A protein surface that mixes small nonpolar side chains with charged and polar ones poses a double problem: a binder must bury enough hydrophobic area while satisfying the polar groups it pulls away from water. The site here, on a Dabb family protein from Hyphomicrobiales, was such a surface.

Target sequence: MIRHCVWVKFRSDVGSDERASIYADLAALKDRVPGLERASFGANVSPEGLGQGFADGFTMDFADAGARDAYLVHSDHQAAGARLVAAAEGGLAGILVFDIEV

Starting minibinder, 69 residues: MLSLSELFELREESPEDREEFARDIMEWFARQAEVFEEMLREGGDEELYENYRDFQREFREFRRLFGGA

Computed backbone of the complex, before any changes:
């Protein structure tokens, strides 16, 4: 199983309604990508002060790397990803991604 | 799902904001192109080729509207 982790520095002018709308676009992919089993979205609530400015984000659990790859190239992911990049401080610089095997 | 044109219309628009939006999205398209191309080198199926074709259409349309030609 692959846990895809995405952390975001949203621009200060991106309000909670827009953030939720972007997350809804991403969440809809659960119904469209076979093997996308779980998606969880939220604010960074860690008390340790080690977030390095990444205050929001999400995780997605994929059955395998094939499902993760199908997600990455899905047209709805392309559209939602563009939306996320447009909302991120500094574009791609405001997005941190890594995948772990779980 | 909002199109890239609709996303552009949602952003408050000085010429500088539009240029920043265009640069950020162009960088993302370039990154996505690398993902597609790597997967195609490893062996593509019909669905992957269709998705790549759709992606290229979106990229050309975005560049036409915002790419500064």
């Amino acid at each position: 199983m692959i846990r895809h982790c995405v952390w975001v520095k949203f621009r200060s002018d991106v309000g909670s309604d827009e953030r939720a709308s972007i997350y809804a676009d991403l969440a809809a992919l659960k119904d469209r990508v076979p093997g996308l089993e779980r998606a969880s979205f939220g604010a960074n609530v860690s008390p340790e002060g080690l977030g390095q400015g990444f205050a929001d984000g999400f995780t997605m659990d994929f059955a395998d790397a094939g499902a993760r790859d199908a997600y990455l190239v899905h047209s709805d992911h392309q559209a939602a990803g563009a939306r996320l990049v447009a909302a991120a401080e500094g574009g791609l610089a405001g997005i941190l991604v890594f995948d772990i095997e779980v | 799902m909002l199109s890239l044109s609709e996303l552009f219309e949602l952003r408050e628009e000085s010429p500088e904001d539009r240029e920043e939006f265009a640069r950020d999205i162009m960088e993302w398209f370039a990154r996505q192109a690398e993902v597609f191309e790597e997967m195609l080198r490893e062996g593509g199926d019909e669905e992957l080729y269709e998705n790549y074709r759709d992606f290229q259409r979106e990229f050309r349309e975005f560049r036409r509207l915002f790419g500064g030609a």

Every structure and every verdict on binding below came from computation, not experiment. Each variant was built on, and compared with, the best design so far, called the template.

## Variant 1: positions 2 and 32

Serine in place of Leu2, with phenylalanine in place of Gln32, was computed to be unfavorable. The mutations made a loop more polar and helix 2 more hydrophobic, but neither design had a reliable binding geometry to explain the result.

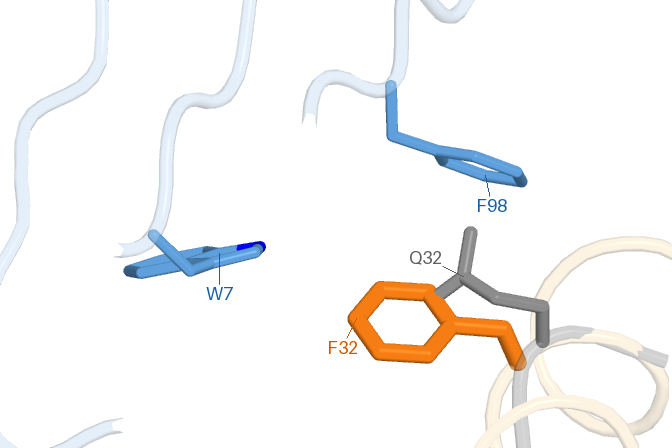
Phenylalanine (orange) in place of Gln32 (gray), with target Trp7 and Phe98 (blue) and the old binder laid onto the new pose. Each close-up shows one of several predicted models, with close polar atoms joined by dashes; some don't hold up in repeat predictions, and the text doesn't count them.

## Variant 2: positions 1, 10, 19 and 58

Glutamine in place of Met1, lysine in place of Leu10, arginine in place of Glu19 and methionine in place of Glu58 were together computed to be favorable, giving a new template. A defined pose emerged, with Met58 of helix 3 against target Gln78 and Ala79, a patch that plausibly suited methionine better than a carboxylate. Gln1 grazed target Asp76, Lys10 lay near the like-charged target Arg83, and Arg19 made no lasting contact. No single mutation could be credited.

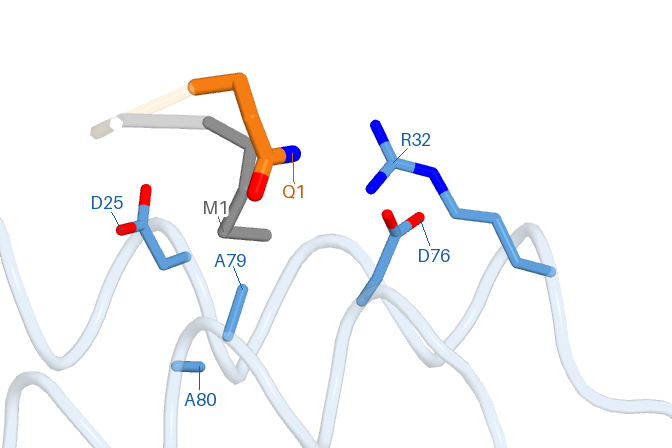
Glutamine in place of Met1, with target Asp76, Ala79 and Ala80.

## Variant 3: position 2

Isoleucine in place of Leu2 was computed to be neutral and was not kept. This loop residue moved from target Arg83 to Ala79, apparently an even trade of nonpolar contact.

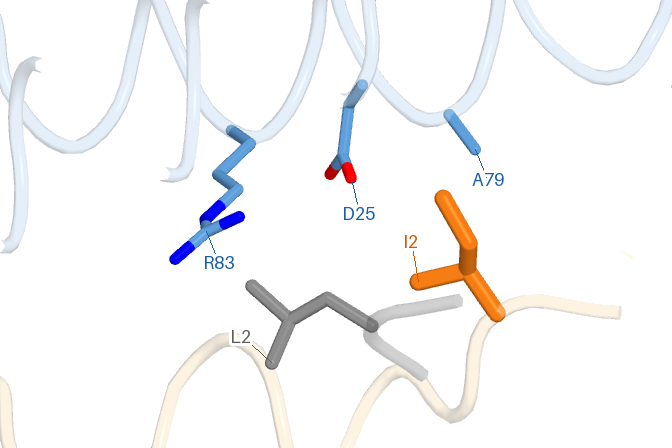
Isoleucine in place of Leu2, with target Asp25, Ala79 and Arg83.

## Variant 4: position 2

Arginine in place of Leu2 made essentially no computed difference, so leucine stayed. Arginine formed a salt bridge with target Asp25 but approached target Arg83, where leucine had packed. Attraction and repulsion may have cancelled.

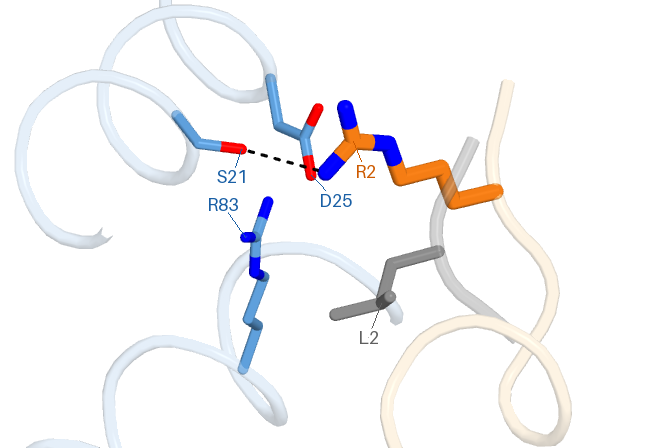
Arginine in place of Leu2, with target Ser21, Asp25 and Arg83.

## Variant 5: positions 2 and 55

Tyrosine in place of Leu2 and isoleucine in place of Phe55 were computed to be unfavorable. Leu2 had rested on target Arg83, and Phe55 of helix 3 on target Gln78. Losing that flat ring may have hurt, but the variant had no dependable pose to inspect.

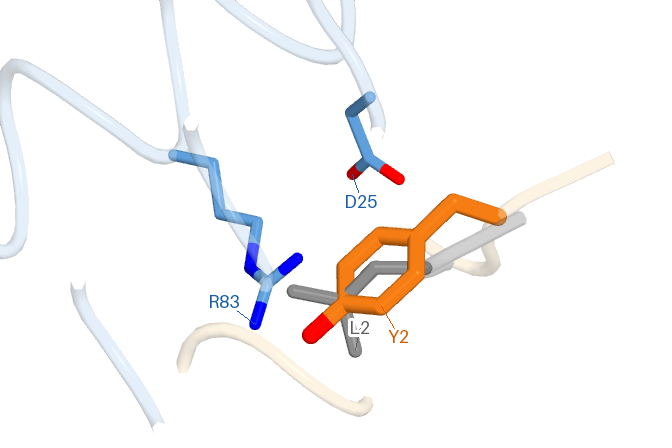
Tyrosine in place of Leu2, with target Asp25 and Arg83.

## Variant 6: positions 51 and 58

With isoleucine in place of Asn51 and tyrosine in place of Met58, the computed result was strongly unfavorable. Asn51 had touched target Val73, and Met58 target Gln78 and Ala79; now the binder could not be reliably placed. Either branched isoleucine or bulky tyrosine might have spoiled the fit of helix 3.

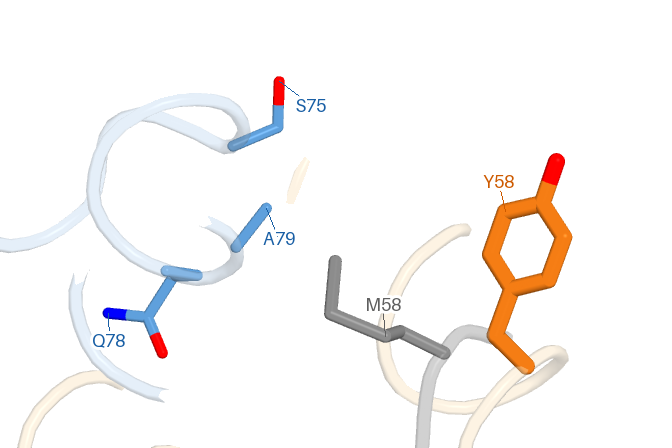
Tyrosine in place of Met58, laid onto the earlier pose, with target Ser75, Gln78 and Ala79.

## Variant 7: position 11

Lysine in place of Arg11 was computed to be neutral, leaving the template unchanged. The binder's loop arginine had hydrogen-bonded to the backbone of target Ala86 while pressing against the target's own Arg11. Lysine did neither, perhaps shedding a benefit and a penalty together.

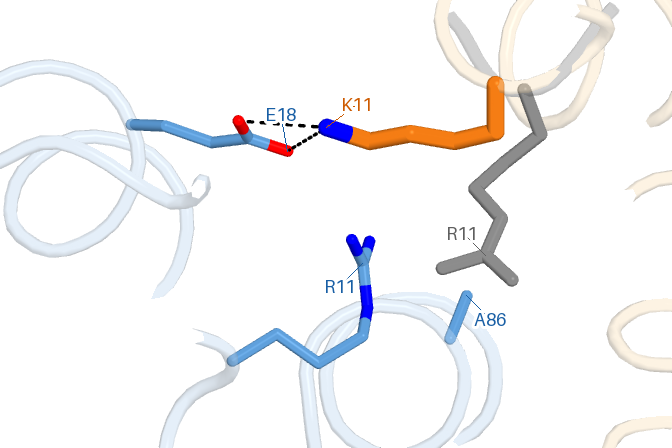
Lysine in place of binder Arg11, with target Arg11, Glu18 and Ala86.

## Variant 8: positions 1, 24, 25 and 51

Glutamate in place of Gln1, leucine in place of Asp24, arginine in place of Ile25 and serine in place of Asn51 were computed to be unfavorable as a set. Glu1 hydrogen-bonded to target Ser75 but sat near the negative target Asp76. The other mutated positions kept their partners, and Leu24 also reached target Ala86. Despite some new packing elsewhere, Trp28, Leu48 and Met58 lost packing against target Gln78, Val73 and Ala79 respectively, suggesting a less well seated binder.

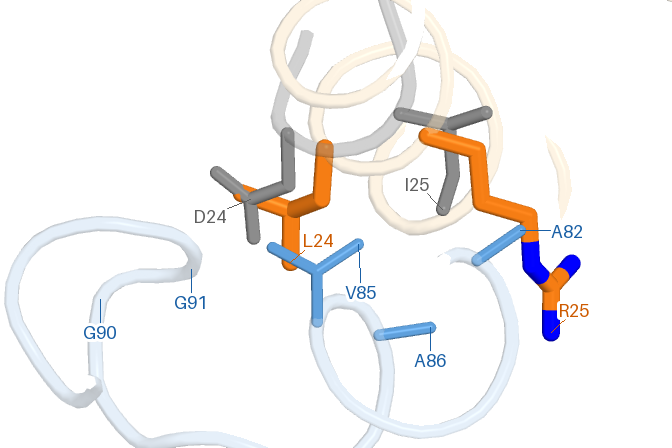
Arginine in place of Ile25 and leucine in place of Asp24, with target Ala82, Ala86 and Gly91.

## Variant 9: position 11

The computed effect of valine in place of Arg11 was neutral, and it was not adopted. Arginine's contacts with target Arg11 and Ala86 disappeared, as did those of Glu27 with target Leu92 and Met58 with target Ala79. Their net value seemed small.

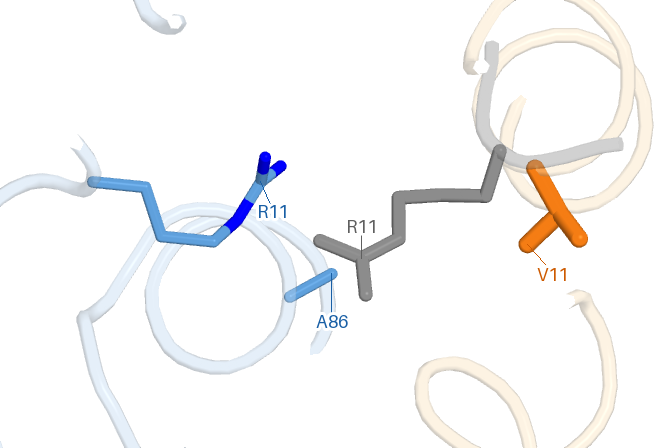
Valine in place of binder Arg11, with target Arg11 and Ala86.

## Variant 10: positions 2, 11, 32 and 48

Glutamate in place of both Leu2 and Arg11, aspartate in place of Gln32 and tryptophan in place of Leu48 were computed to be strongly unfavorable. No trustworthy pose remained. Gln32 had hydrogen-bonded to target Gln78, and Leu48 had leaned on target Val73. Aspartate may have been too short or tryptophan too large, though the added negative charge could also have mattered.

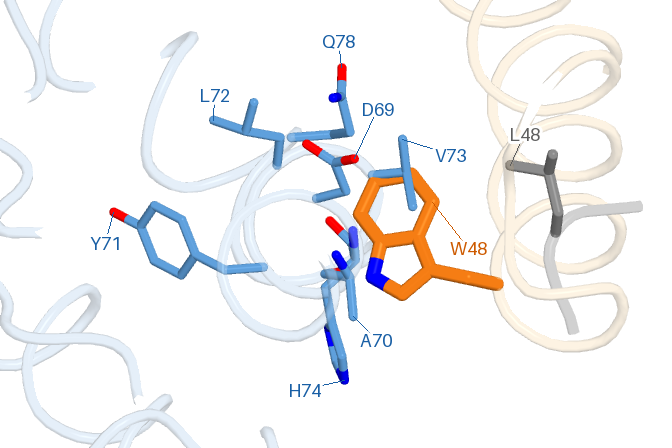
Tryptophan in place of Leu48, laid onto the earlier pose, with target Asp69, Val73 and Gln78.

## Variant 11: position 28

Phenylalanine in place of Trp28 was computed to be neutral; tryptophan stayed. Both rings reached from helix 2 over target Gly81, Ala82 and Val85, with phenylalanine exchanging target Gln78 for Leu92. Glycine and alanine leave room on a helix surface, which either aromatic seemed able to fill.

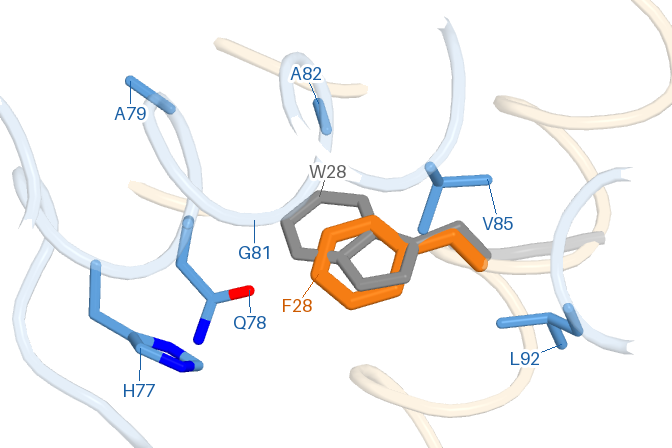
Phenylalanine in place of Trp28, with target Gln78, Gly81, Ala82, Val85 and Leu92.

## Variant 12: positions 2, 27, 32 and 39

Combining isoleucine in place of both Leu2 and Met39, aspartate in place of Glu27 and glutamate in place of Gln32 was computed to be unfavorable. Positions 2, 27 and 32 kept their partners, but residues 39 and 51 both lost target Val73, and Glu42 approached target Asp69. Reduced burial and acid-acid repulsion were plausible costs.

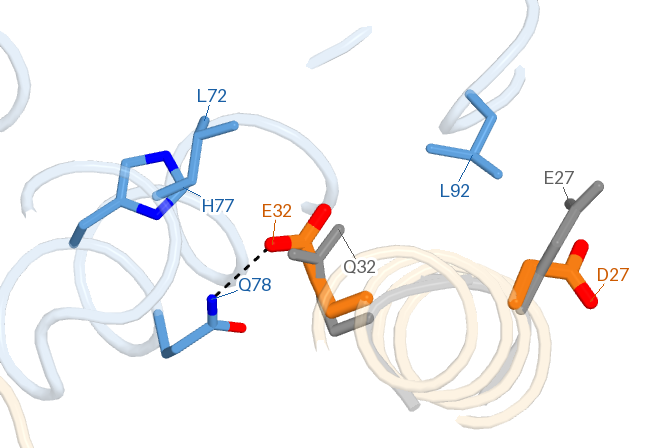
Glutamate in place of Gln32 and aspartate in place of Glu27, with target Gln78 and Leu92.

## Variant 13: position 21

Arginine in place of Phe21 was computed to be favorable and entered the template. This helix 2 residue still touched target Ala86, although its new charge lay near target Arg11. The benefit may have been indirect: binder Arg11 gained a salt bridge to target Glu18, and Phe29 replaced Ile25 against target Ala82.

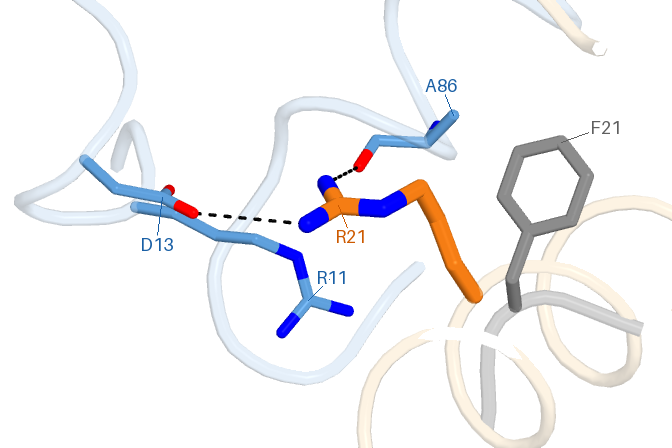
Arginine in place of Phe21, with target Arg11, Asp13 and Ala86.

## Variant 14: position 39

Lysine in place of Met39, computed to be neutral, was not kept. It added a salt bridge from helix 2 to target Asp69 but gave up methionine's contact with target Val73. Ion pairs compete with water, so this one may only have repaid the lost packing.

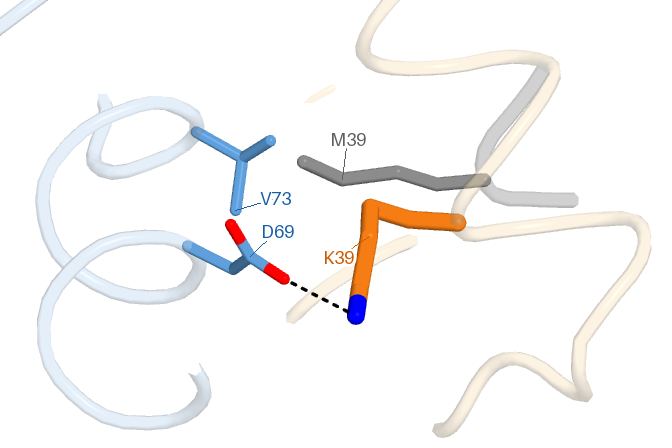
Lysine in place of Met39, with target Asp69 and Val73.

## Variant 15: positions 11 and 27

Lysine in place of Arg11 and alanine in place of Glu27 were computed to be favorable, and both were carried forward. Position 11 lost its salt bridge to target Glu18, Ala27 still touched target Leu92, and Phe8 gained target Ala82. Helix-favoring, nonpolar alanine may have suited leucine better than glutamate did, but neither mutation was tested alone on this template.

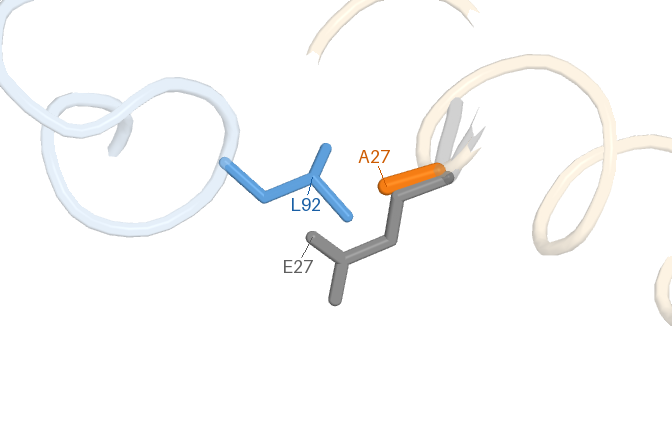
Alanine in place of Glu27, with target Leu92.

## Variant 16: positions 28 and 36

Tyrosine in place of both Trp28 and Phe36 was computed to be unfavorable. Both tyrosines hydrogen-bonded to target Gln78, and Tyr36 also to the backbone of target Val73. However, tryptophan's bond to the target Gln78 backbone vanished, along with its packing on target His77, while Asn51 left target Val73 and Met58 left target Ala79. The new bonds may not have repaid these losses and the cost of dehydrating hydroxyls.

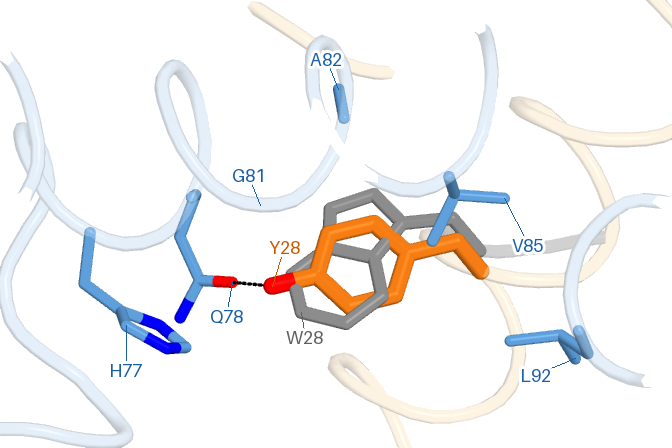
Tyrosine in place of Trp28, with target His77, Gln78, Gly81, Ala82 and Val85.

## Variant 17: position 25

Valine in place of Ile25 was computed to be favorable and was retained. One carbon smaller, it still met target Ala86 and perhaps let the neighboring helix settle differently. Leu4 reached target Ala82, Phe8 shifted from there to target Ala86, and Lys10 paired with target Glu18. Meanwhile Arg21 left target Ala86, and Ala27 left target Leu92.

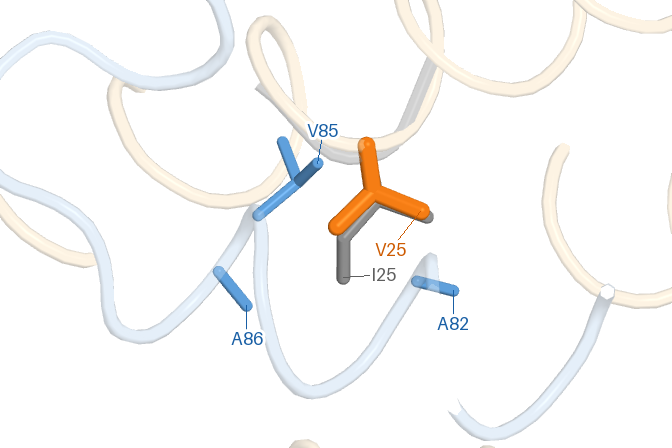
Valine in place of Ile25, with target Ala82, Val85 and Ala86.

## Variant 18: positions 11 and 69

For arginine in place of Lys11 with glutamine in place of Ala69, the computed outcome was unfavorable. Arginine formed salt bridges to target Asp13 and Glu18 that Lys11 had lacked, but Lys10 lost target Glu18, suggesting competition. Leu4 also lost target Ala82, and Phe36 lost target Gln78. The binder's terminal residue had no persistent partner before or after.

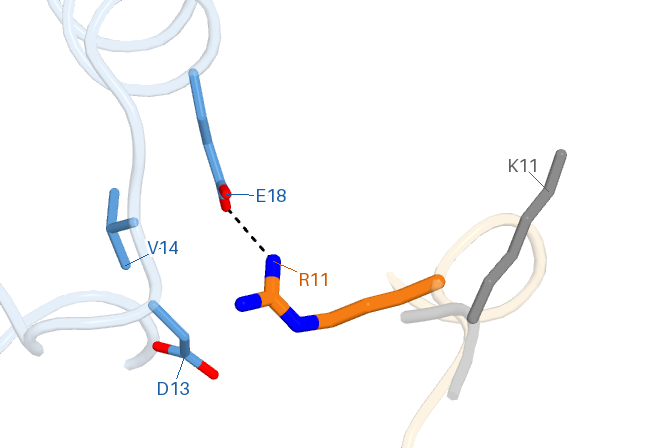
Arginine in place of Lys11, with target Asp13, Val14 and Glu18.

## The resulting design

Variant 17 was the best overall, computed to be far more favorable than the start, with a confidently predicted interface. It carried the new residues Gln1, Lys10, Lys11, Arg19, Arg21, Val25, Ala27 and Met58.

Final sequence: QLSLSELFEKKEESPEDRRERARDVMAWFARQAEVFEEMLREGGDEELYENYRDFQRMFREFRRLFGGA

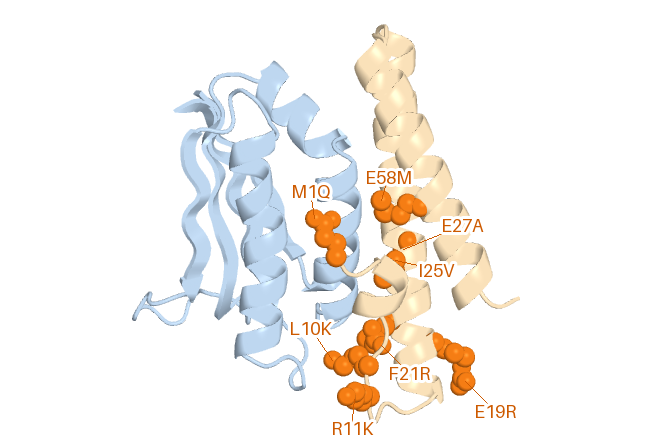
The final complex, with the target pale blue, the binder pale orange and side chains that differ from the start as orange spheres.

## What this target wanted

The predictions favored an aromatic at binder position 28, tryptophan or phenylalanine, over target Gly81, Ala82 and Val85. Target Gln78 was hydrogen-bonded by Trp28 and Gln32 and surrounded by nonpolar Phe36, Phe55 and Met58. Phe36, Met39, Leu48 and Asn51 covered target Val73, while hydrophobic Leu4, Leu7, Phe8 and a compact Val25 covered target Ala82, Arg83 and Ala86. At the edges, the preferred design had Lys10 paired with target Asp13 and Glu18, Asp24 bonded to the backbone of target Gly91, and arginine rather than phenylalanine at position 21.

Binder positions 2 and 11 tolerated the single mutations tried. The predictions disfavored combinations that put bulky aromatics at 48 or 58, an acid at 32, isoleucine at 55, or tyrosines at 28 and 36, although none of these was isolated. They gave no reward for salt bridges or hydrogen bonds gained at the expense of packing around target Val73 and Gln78.